# Building a binder on the helix and strand of a leucine-responsive regulatory protein

The target is the leucine-responsive regulatory protein from Pseudomonadota, a DNA-binding transcription regulator. All structures and binding effects described here are computed predictions; nothing was measured.

Target sequence: MDDNFDDADRTILRLMQSDRRIGLEVMAEECGLSVPSVQRRQKRLKDAGVIKQEVAILDPARLDYNMTLIVLVELERESLQQLDMFRKLARNEPQVQQCYYVTGDADFILICTARDMQDFEELTHRLFFENSNVRRFRTSVTMERTKVGLTLPI

Starting binder, 91 residues: MDDKKYEAELVIPETVKDGDKTLKTEVKWKLEVKDKEIAKELQKLMEKVEKNVKDWSEEEITEFQNELFDLFMEAAKTGDFDKLIEFLKKF

Predicted complex (target, then binder):
């Protein structure tokens, strides 16, 4: 019922999530379609926003981003305008990899990357002190990135 | 899954100042340890650090946590806690 996508569309999406470098010929073979047909489907899926972006995934340690820090943020009791200000700040901060507005005791959960604790301290100044409505934040240092990814099981 | 694991935990409180603004925060460090006696020794040392850290400067805390990160990661990877224990004894 809710499936706007046929089996070929789903196969293309599945293959693209596993390795972007899978060629059109392999995709076409897996779908039982011509290369031009796969290309048209990919374009449709991109134009429709089903494929949101295509990016390389990098190994942080090879680029000296040795720390992943999970930060729970509590804001003062604030207006919707102040929530939007924090969202904008987090959205624009390159060292915030993910930002979630959540239920529970915290208002936001951030997944942050940093080179070391000095770099993280500087990040907290940009995020929390320039926006004076942060009441407190609590940080957990990640000991293992056991599974990091955004793939969907389609 | 593993019923015979233990934990050692260190909580570093910080008060961070920028101009007239002061914000209290904390950083939590946790390490899984399979040997009960090592876990007990680590916990004792970490509790001593938690008591003493209130007297440290922000620079000392940052330097401590940078070295702690390297030692935690090494200990977690290798299962050898000797370097971490010797480091914590200094404080």
């Amino acid at each position: 019922m809710d499936d706007n996508f046929d089996d070929a569309d789903r196969t293309i999406l599945r293959l693209m999530q596993s390795d972007r470098r899978i060629g059109l010929e392999v995709m076409a073979e897996e779908c039982g379609l011509s290369v031009p047909s796969v290309q048209r489907r990919q374009k449709r899926l991109k134009d429709a926003g089903v494929i949101k972006q295509e990016v390389a995934i990098l190994d942080p340690a090879r680029l000296d981003y040795n720390m992943t820090l999970i930060v729970l943020v509590e804001l003062e009791r604030e207006s919707l305008q102040q929530l939007d200000m924090f969202r904008k700040l987090a959205r624009n901060e390159p060292q915030v990899q993910q930002c979630y507005y959540v239920t529970g005791d915290a208002d936001f959960i951030l997944i942050c990357t940093a080179r070391d604790m000095q770099d993280f301290e500087e990040l907290t100044h940009r995020l929390f002190f320039e926006n004076s409505n942060v009441r407190r934040f609590r940080t957990s240092v990640t000991m293992e990135r056991t599974k990091v990814g955004l793939t969907l099981p389609i | 899954m593993d019923d015979k694991k233990y934990e050692a935990e260190l909580v570093i409180p910080e008060t961070v100042k920028d101009g007239d603004k002061t914000l209290k925060t904390e950083v939590k460090w946790k390490l899984e340890v399979k040997d009960k006696e090592i876990a007990k020794e680590l916990q004792k040392l970490m509790e001593k650090v938690e008591k003493n850290v209130k007297d440290w400067s922000e620079e000392e805390i940052t330097e401590f946590q940078n070295e702690l990160f390297d030692l935690f990661m090494e200990a977690a990877k290798t299962g050898d806690f000797d370097k971490l224990i010797e480091f914590l004894k200094k404080f």

## How the starting design sits

The starting design touches the target with two neighboring strands and one long helix. Its strand 2 runs beside the target strand spanning Arg135 to Val141, and the backbones of binder Glu26 and Lys28 hydrogen-bond with that strand. Binder Leu23 sits among Phe129, Val134, Arg135 and Phe137, while Val16 and Asp18 on strand 1 lie against His125 and Phe129. Helix 2 covers the region around the target's Met117, with binder Phe69 reaching Met67 and Val141 and Phe72 reaching Met143. Binder Glu58 lies close to the target's Glu121, a residue of the same charge.

## Helix 2 beside Met117 and Glu121

The first design combines Thr25→Ser/Glu58→Arg/Thr62→Ile/Ala76→Lys. For this set, the model expects binding to rise plainly. On helix 2, Arg58 replaces a like-charge neighbor of Glu121 with a salt bridge, which probably helps. Ile62 gives up Thr62's hydrogen bond to Glu121 but rests against Met117, Gln118 and Glu121. Ser25 keeps contact with Phe137 without the old hydrogen bond, and Lys76 grazes Met143 and Glu144. All four mutations carry forward, with no way to divide the credit.

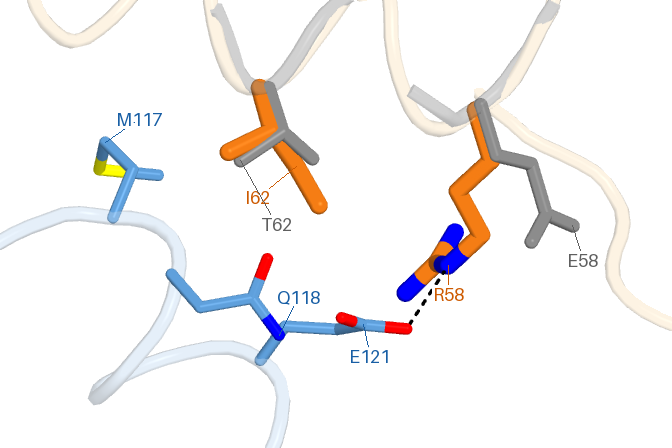
Thr62→Ile and Glu58→Arg near target Met117, Gln118 and Glu121, with the old side chains in gray, the new ones in orange and the target in blue. Each close-up shows one of several predicted models, with close polar atoms joined by dashes; a bond that most other predictions lack is treated as absent in the text.

## Strand 2 among Phe129, Val134 and Phe137

Leu23→Met/Glu26→Asp against the target: no real effect predicted. Both changes are on strand 2. Met23 still touches Phe128, Phe129, Val134 and Phe137, though not Arg135 or Arg136. Asp26 stays against Arg138 and keeps one of two backbone hydrogen bonds. Similar chemistry at both positions may explain the tie. The best design so far is unchanged.

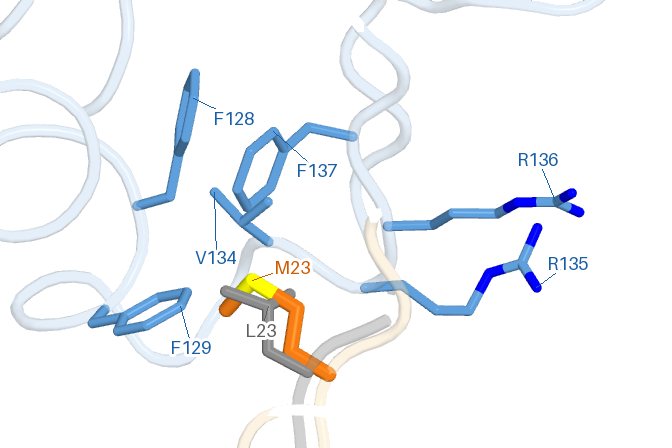
Leu23→Met beside target Phe128, Phe129, Val134, Arg135, Arg136 and Phe137.

For the binder in complex with the target, the Leu23→Phe/Arg58→Tyr/Asn66→Gly variant is predicted to be an affinity-reducing change. Phe23 loses Arg135, Arg136 and Phe137. On helix 2, Tyr58 trades the salt bridge with Glu121 for a hydrogen bond. Binder Asn66 had hydrogen-bonded to the backbone of Met117; glycine has no side chain to do so, a likely part of the loss. None of the three is kept.

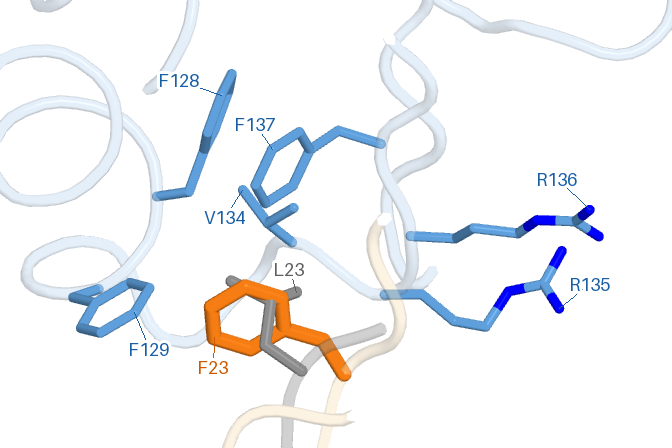
Leu23→Phe beside target Phe128, Phe129, Val134, Arg135, Arg136 and Phe137.

## From Arg138 to Met117

The effect of Glu26→Asp/Lys30→Tyr/Gln65→Leu, judged against the best design so far, is a large predicted reduction. Before the change, Glu26 lies against Arg138, Lys30 hardly meets Met143, and Gln65 on helix 2 covers Met117. Afterward the model cannot settle on a way to dock the binder, so no new contacts can be read. Glu26→Asp was tolerated beside Leu23→Met, so the other two mutations, or the combination, look more suspect. The best design stands.

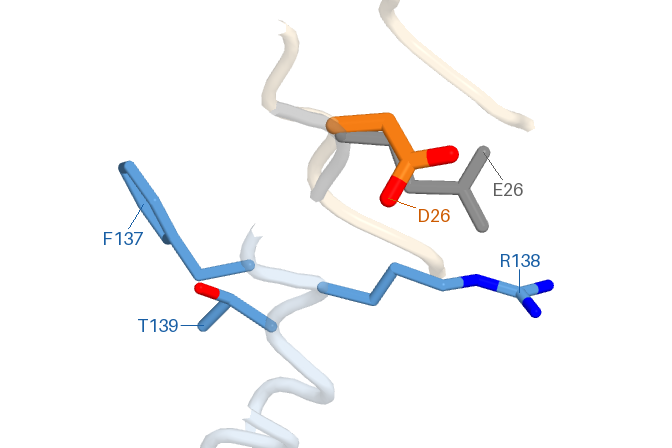
Glu26→Asp near target Phe137, Arg138 and Thr139.

With Asn66→His/Phe69→Ile, both on helix 2, the predicted affinity of the binder for the target falls sharply. His66 touches Asp116 and loses the hydrogen bond to the Met117 backbone. Phe69 had reached the target's Asn66, Met67 and Val141; Ile69 reaches only Met67, probably because it is smaller than the aromatic ring. Neither mutation is adopted.

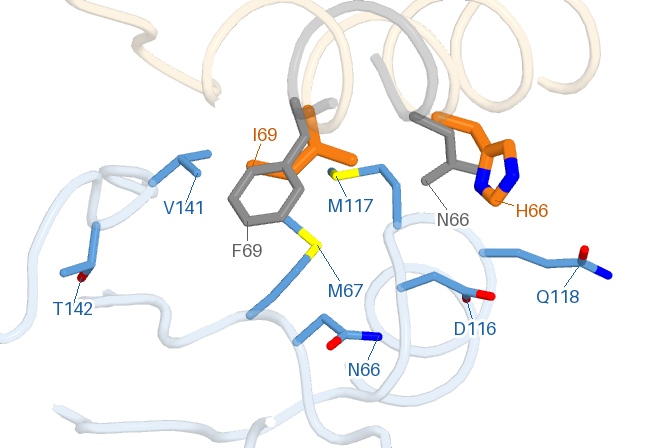
Phe69→Ile and Asn66→His near target Asn66, Met67, Asp116, Met117, Gln118, Val141 and Thr142.

For Glu26→Val/Trp29→Lys/Gln65→Ile, the model expects binding to fall by a large margin. Again it finds no reliable placement, so only the old contacts are informative: Glu26 with Arg138, Trp29 with Val141, and Gln65 with Met117. Valine removes the negative charge facing Arg138, one plausible cost among three changes. The best design so far remains in place.

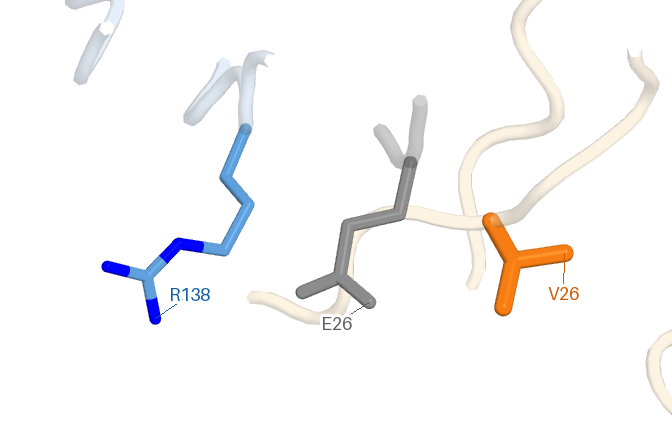
Glu26→Val near target Arg138, with the variant laid onto the earlier design's pose.

## Strand 2 near Phe129 and Ser132

Lys21→Asn/Leu23→Glu/Phe69→Leu against the target: strongly unfavorable, by prediction. Leu23 had nestled among Phe128, Phe129, Val134 and Phe137, and Glu23 makes no lasting contact there. A charged side chain probably suits this greasy setting poorly. Asn21 also loses its target contacts, which included hydrogen bonds to the backbones of Phe128 and Asn131, and Leu69 keeps only Met67. The three mutations are dropped together.

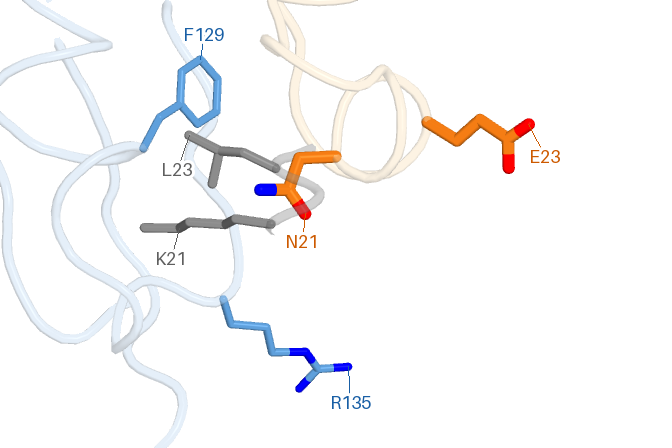
Leu23→Glu and Lys21→Asn near target Phe129 and Arg135, with the old binder laid onto the new pose.

For the binder in complex with the target, the Lys21→Ser/Gln65→Met/Phe72→Ile variant is predicted to be roughly affinity-neutral. Ser21 no longer touches the target, whereas Met65 still covers Met117. Ile72 only brushes Met143, but Trp29 and Lys76 now contact that residue, which may compensate. The best design does not change.

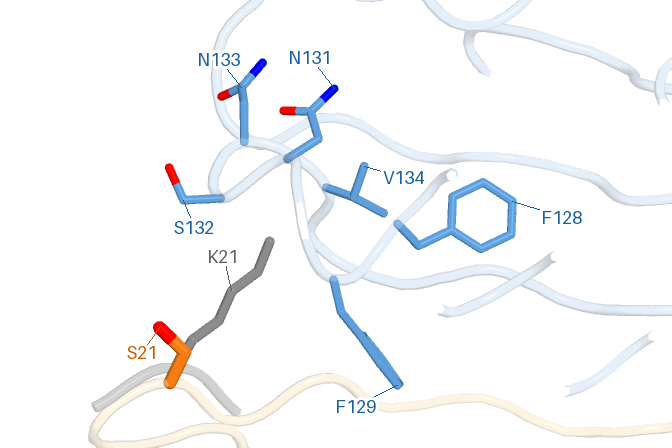
Lys21→Ser near target Phe128, Phe129, Asn131, Ser132, Asn133 and Val134.

The effect of Lys21→Tyr/Lys24→Ser/Glu26→Arg/Ile62→Thr, judged against the best design so far, is a large predicted reduction. Tyr21 and Ser24 keep hydrogen bonds to the target. Thr62 regains a hydrogen bond to Glu121 but gives up some of Ile62's contact. Arg26 retains its backbone bonds yet puts a positive charge beside Arg138, a likely source of repulsion. None of the four carries forward.

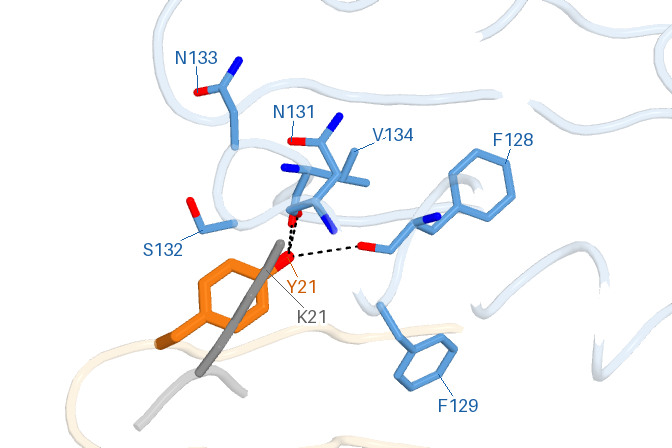
Lys21→Tyr near target Phe128, Phe129, Asn131, Ser132, Asn133 and Val134.

## Across the interface, from Phe129 to Glu144

With Val16→Ala/Ser25→His/Arg58→Tyr, the predicted affinity of the binder for the target falls. Val16 on strand 1 had touched Phe129; Ala16 touches nothing, probably because it is too small. His25 keeps Phe137, and Tyr58 again swaps the salt bridge with Glu121 for a hydrogen bond. New contacts from Asp18 to Phe129 and Lys76 to Glu144 do not rescue the design, and the previous best is retained.

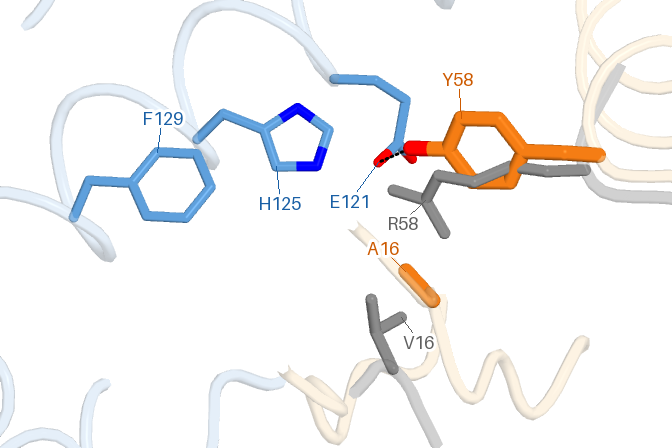
Arg58→Tyr and Val16→Ala near target Glu121, His125 and Phe129.

For Asn66→Asp/Phe69→Leu/Phe72→Asp/Lys76→Glu, all on helix 2, the model expects binding to fall. Asp66 keeps its hydrogen bond to the Met117 backbone but sits near Asp116, where like charges probably repel. Leu69 loses Val141, Asp72 scarcely meets Met143, and Glu76 makes no steady contact. The best design so far is unaltered.

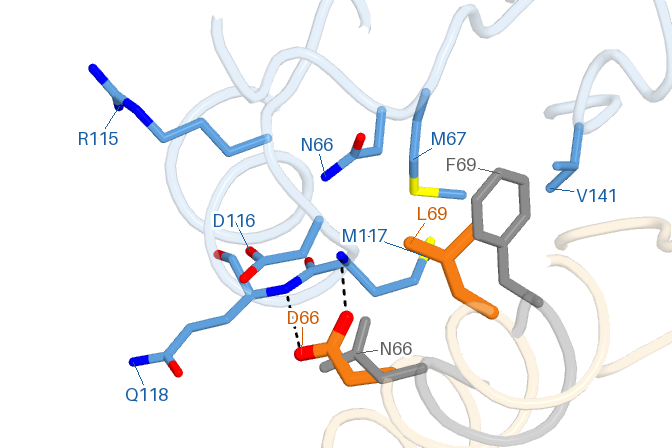
Phe69→Leu and Asn66→Asp near target Asn66, Met67, Arg115, Asp116, Met117, Gln118 and Val141.

## Strand 2 along Arg136 and Arg138

Lys21→Tyr/Leu23→Ile/Glu26→Ile against the target: unfavorable, by prediction. Tyr21 barely meets Ser132, and Ile23 holds only Phe129 and Phe137. Ile26 keeps the backbone bonds and lies against Arg138, but no longer offers it a negative charge, which may be costly. These mutations are set aside.

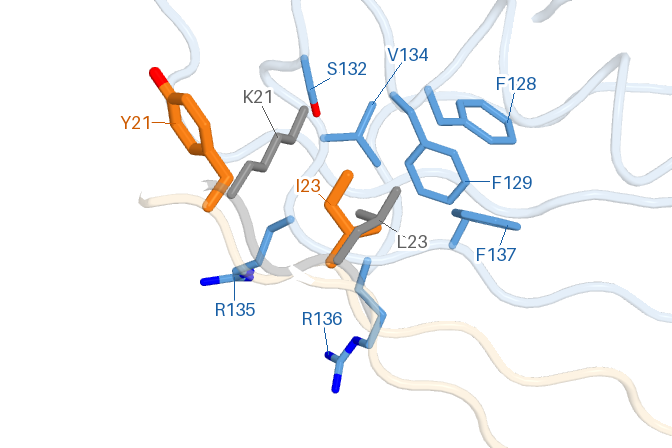
Leu23→Ile and Lys21→Tyr near target Phe128, Phe129, Ser132, Val134, Arg135, Arg136 and Phe137.

For the binder in complex with the target, the Lys24→Gln/Glu26→Leu/Lys76→Arg variant is predicted to be an affinity-reducing change. Gln24 preserves its contacts with Arg136 and Phe137, and Arg76 gains Met143 and a salt bridge with Glu144. Leu26 keeps its contacts too, but again without the charge facing Arg138, the likeliest weakness. The best design stays as it was.

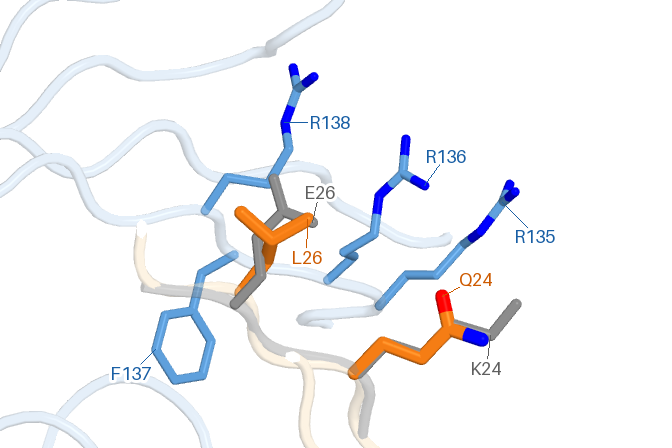
Glu26→Leu and Lys24→Gln near target Arg135, Arg136, Phe137 and Arg138.

## Strand 1, strand 2 and the Phe129–Phe137 surface

The effect of Val16→Leu/Phe72→Met, judged against the best design so far, is a predicted improvement. The longer Leu16 reaches Phe137 as well as Phe129, which probably helps. Met72 keeps Met143, and Lys76 forms a salt bridge with Glu144. Both mutations join the best design.

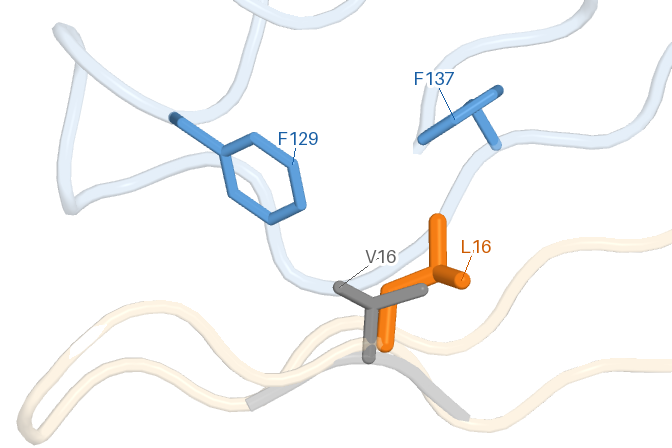
Val16→Leu near target Phe129 and Phe137.

With Leu23→Ile/Lys24→Pro/Trp29→Phe, the predicted affinity of the binder for the target rises. The direct contacts hardly change: Ile23 remains among the same greasy residues, Pro24 keeps its backbone hydrogen bond with Phe137, and Phe29 still covers Val141. Asp18 gains a hydrogen bond to His125, perhaps a contribution, but the contacts do not fully explain the gain. All three carry forward.

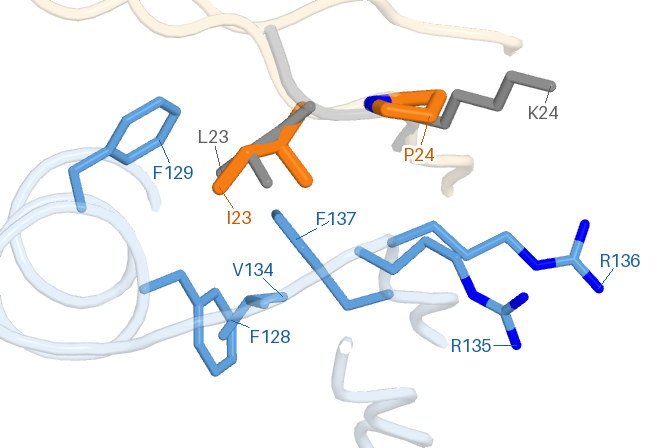
Leu23→Ile and Lys24→Pro near target Phe128, Phe129, Val134, Arg135, Arg136 and Phe137.

For Lys17→Met/Lys21→Phe/Glu26→Ala/Lys30→Arg, the model expects binding to fall. Met17, Phe21 and Arg30 largely reproduce the old contacts. Ala26 keeps its backbone bonds but loses Arg138, probably for want of size and charge, and Asp18 loses its bond to His125. These four are not kept.

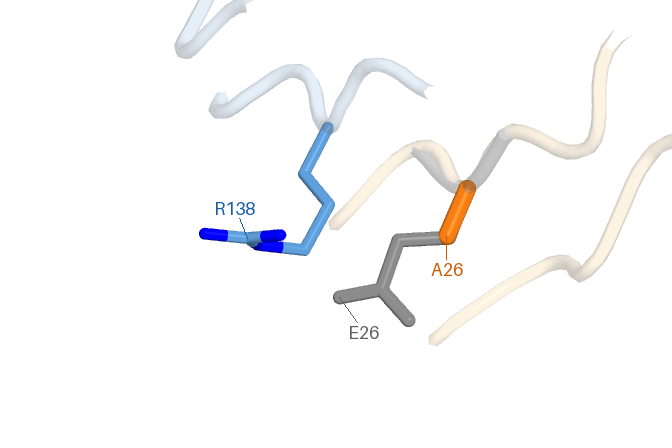
Glu26→Ala near target Arg138.

## The overall best complex

The overall best is the design carrying Leu16, Ile23, Pro24, Ser25, Phe29, Arg58, Ile62, Met72 and Lys76, predicted to bind far better than the start.

Final binder: MDDKKYEAELVIPETLKDGDKTIPSEVKFKLEVKDKEIAKELQKLMEKVEKNVKDWSREEIIEFQNELFDLMMEAKKTGDFDKLIEFLKKF

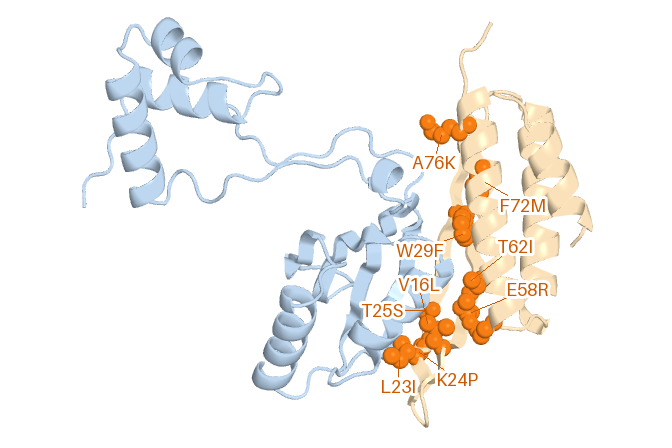
The whole final complex, with the target in pale blue, the binder in pale orange and the side chains that differ from the start as orange spheres.

## What this target wants from a binder

The predictions favor a strand paired with the target's 135–141 strand and flanked by greasy side chains. Position 16 favors leucine over alanine. Position 23 accepts leucine, methionine or isoleucine, while designs with phenylalanine or glutamate there do worse. Position 29 suits an aromatic residue over Val141.

Position 26 favors a negative charge facing Arg138. Every design replacing it with an uncharged or positive residue is predicted to be weaker, though always alongside other mutations; aspartate is tolerated once.

On helix 2, the predictions favor arginine at 58 opposite Glu121, isoleucine at 62, asparagine at 66 and phenylalanine at 69. Position 65 accepts glutamine or methionine, and position 72 a greasy residue near Met143. Lysine at 76 can pair with Glu144. Position 21 seems more forgiving, since losing its contacts can be neutral.

What to avoid is negative charge near Asp116, Glu121 or Glu144, positive charge near Arg138, and charged residues in the greasy patch around Phe129 and Phe137. Most mutations were tested in groups, so these are leanings rather than isolated effects.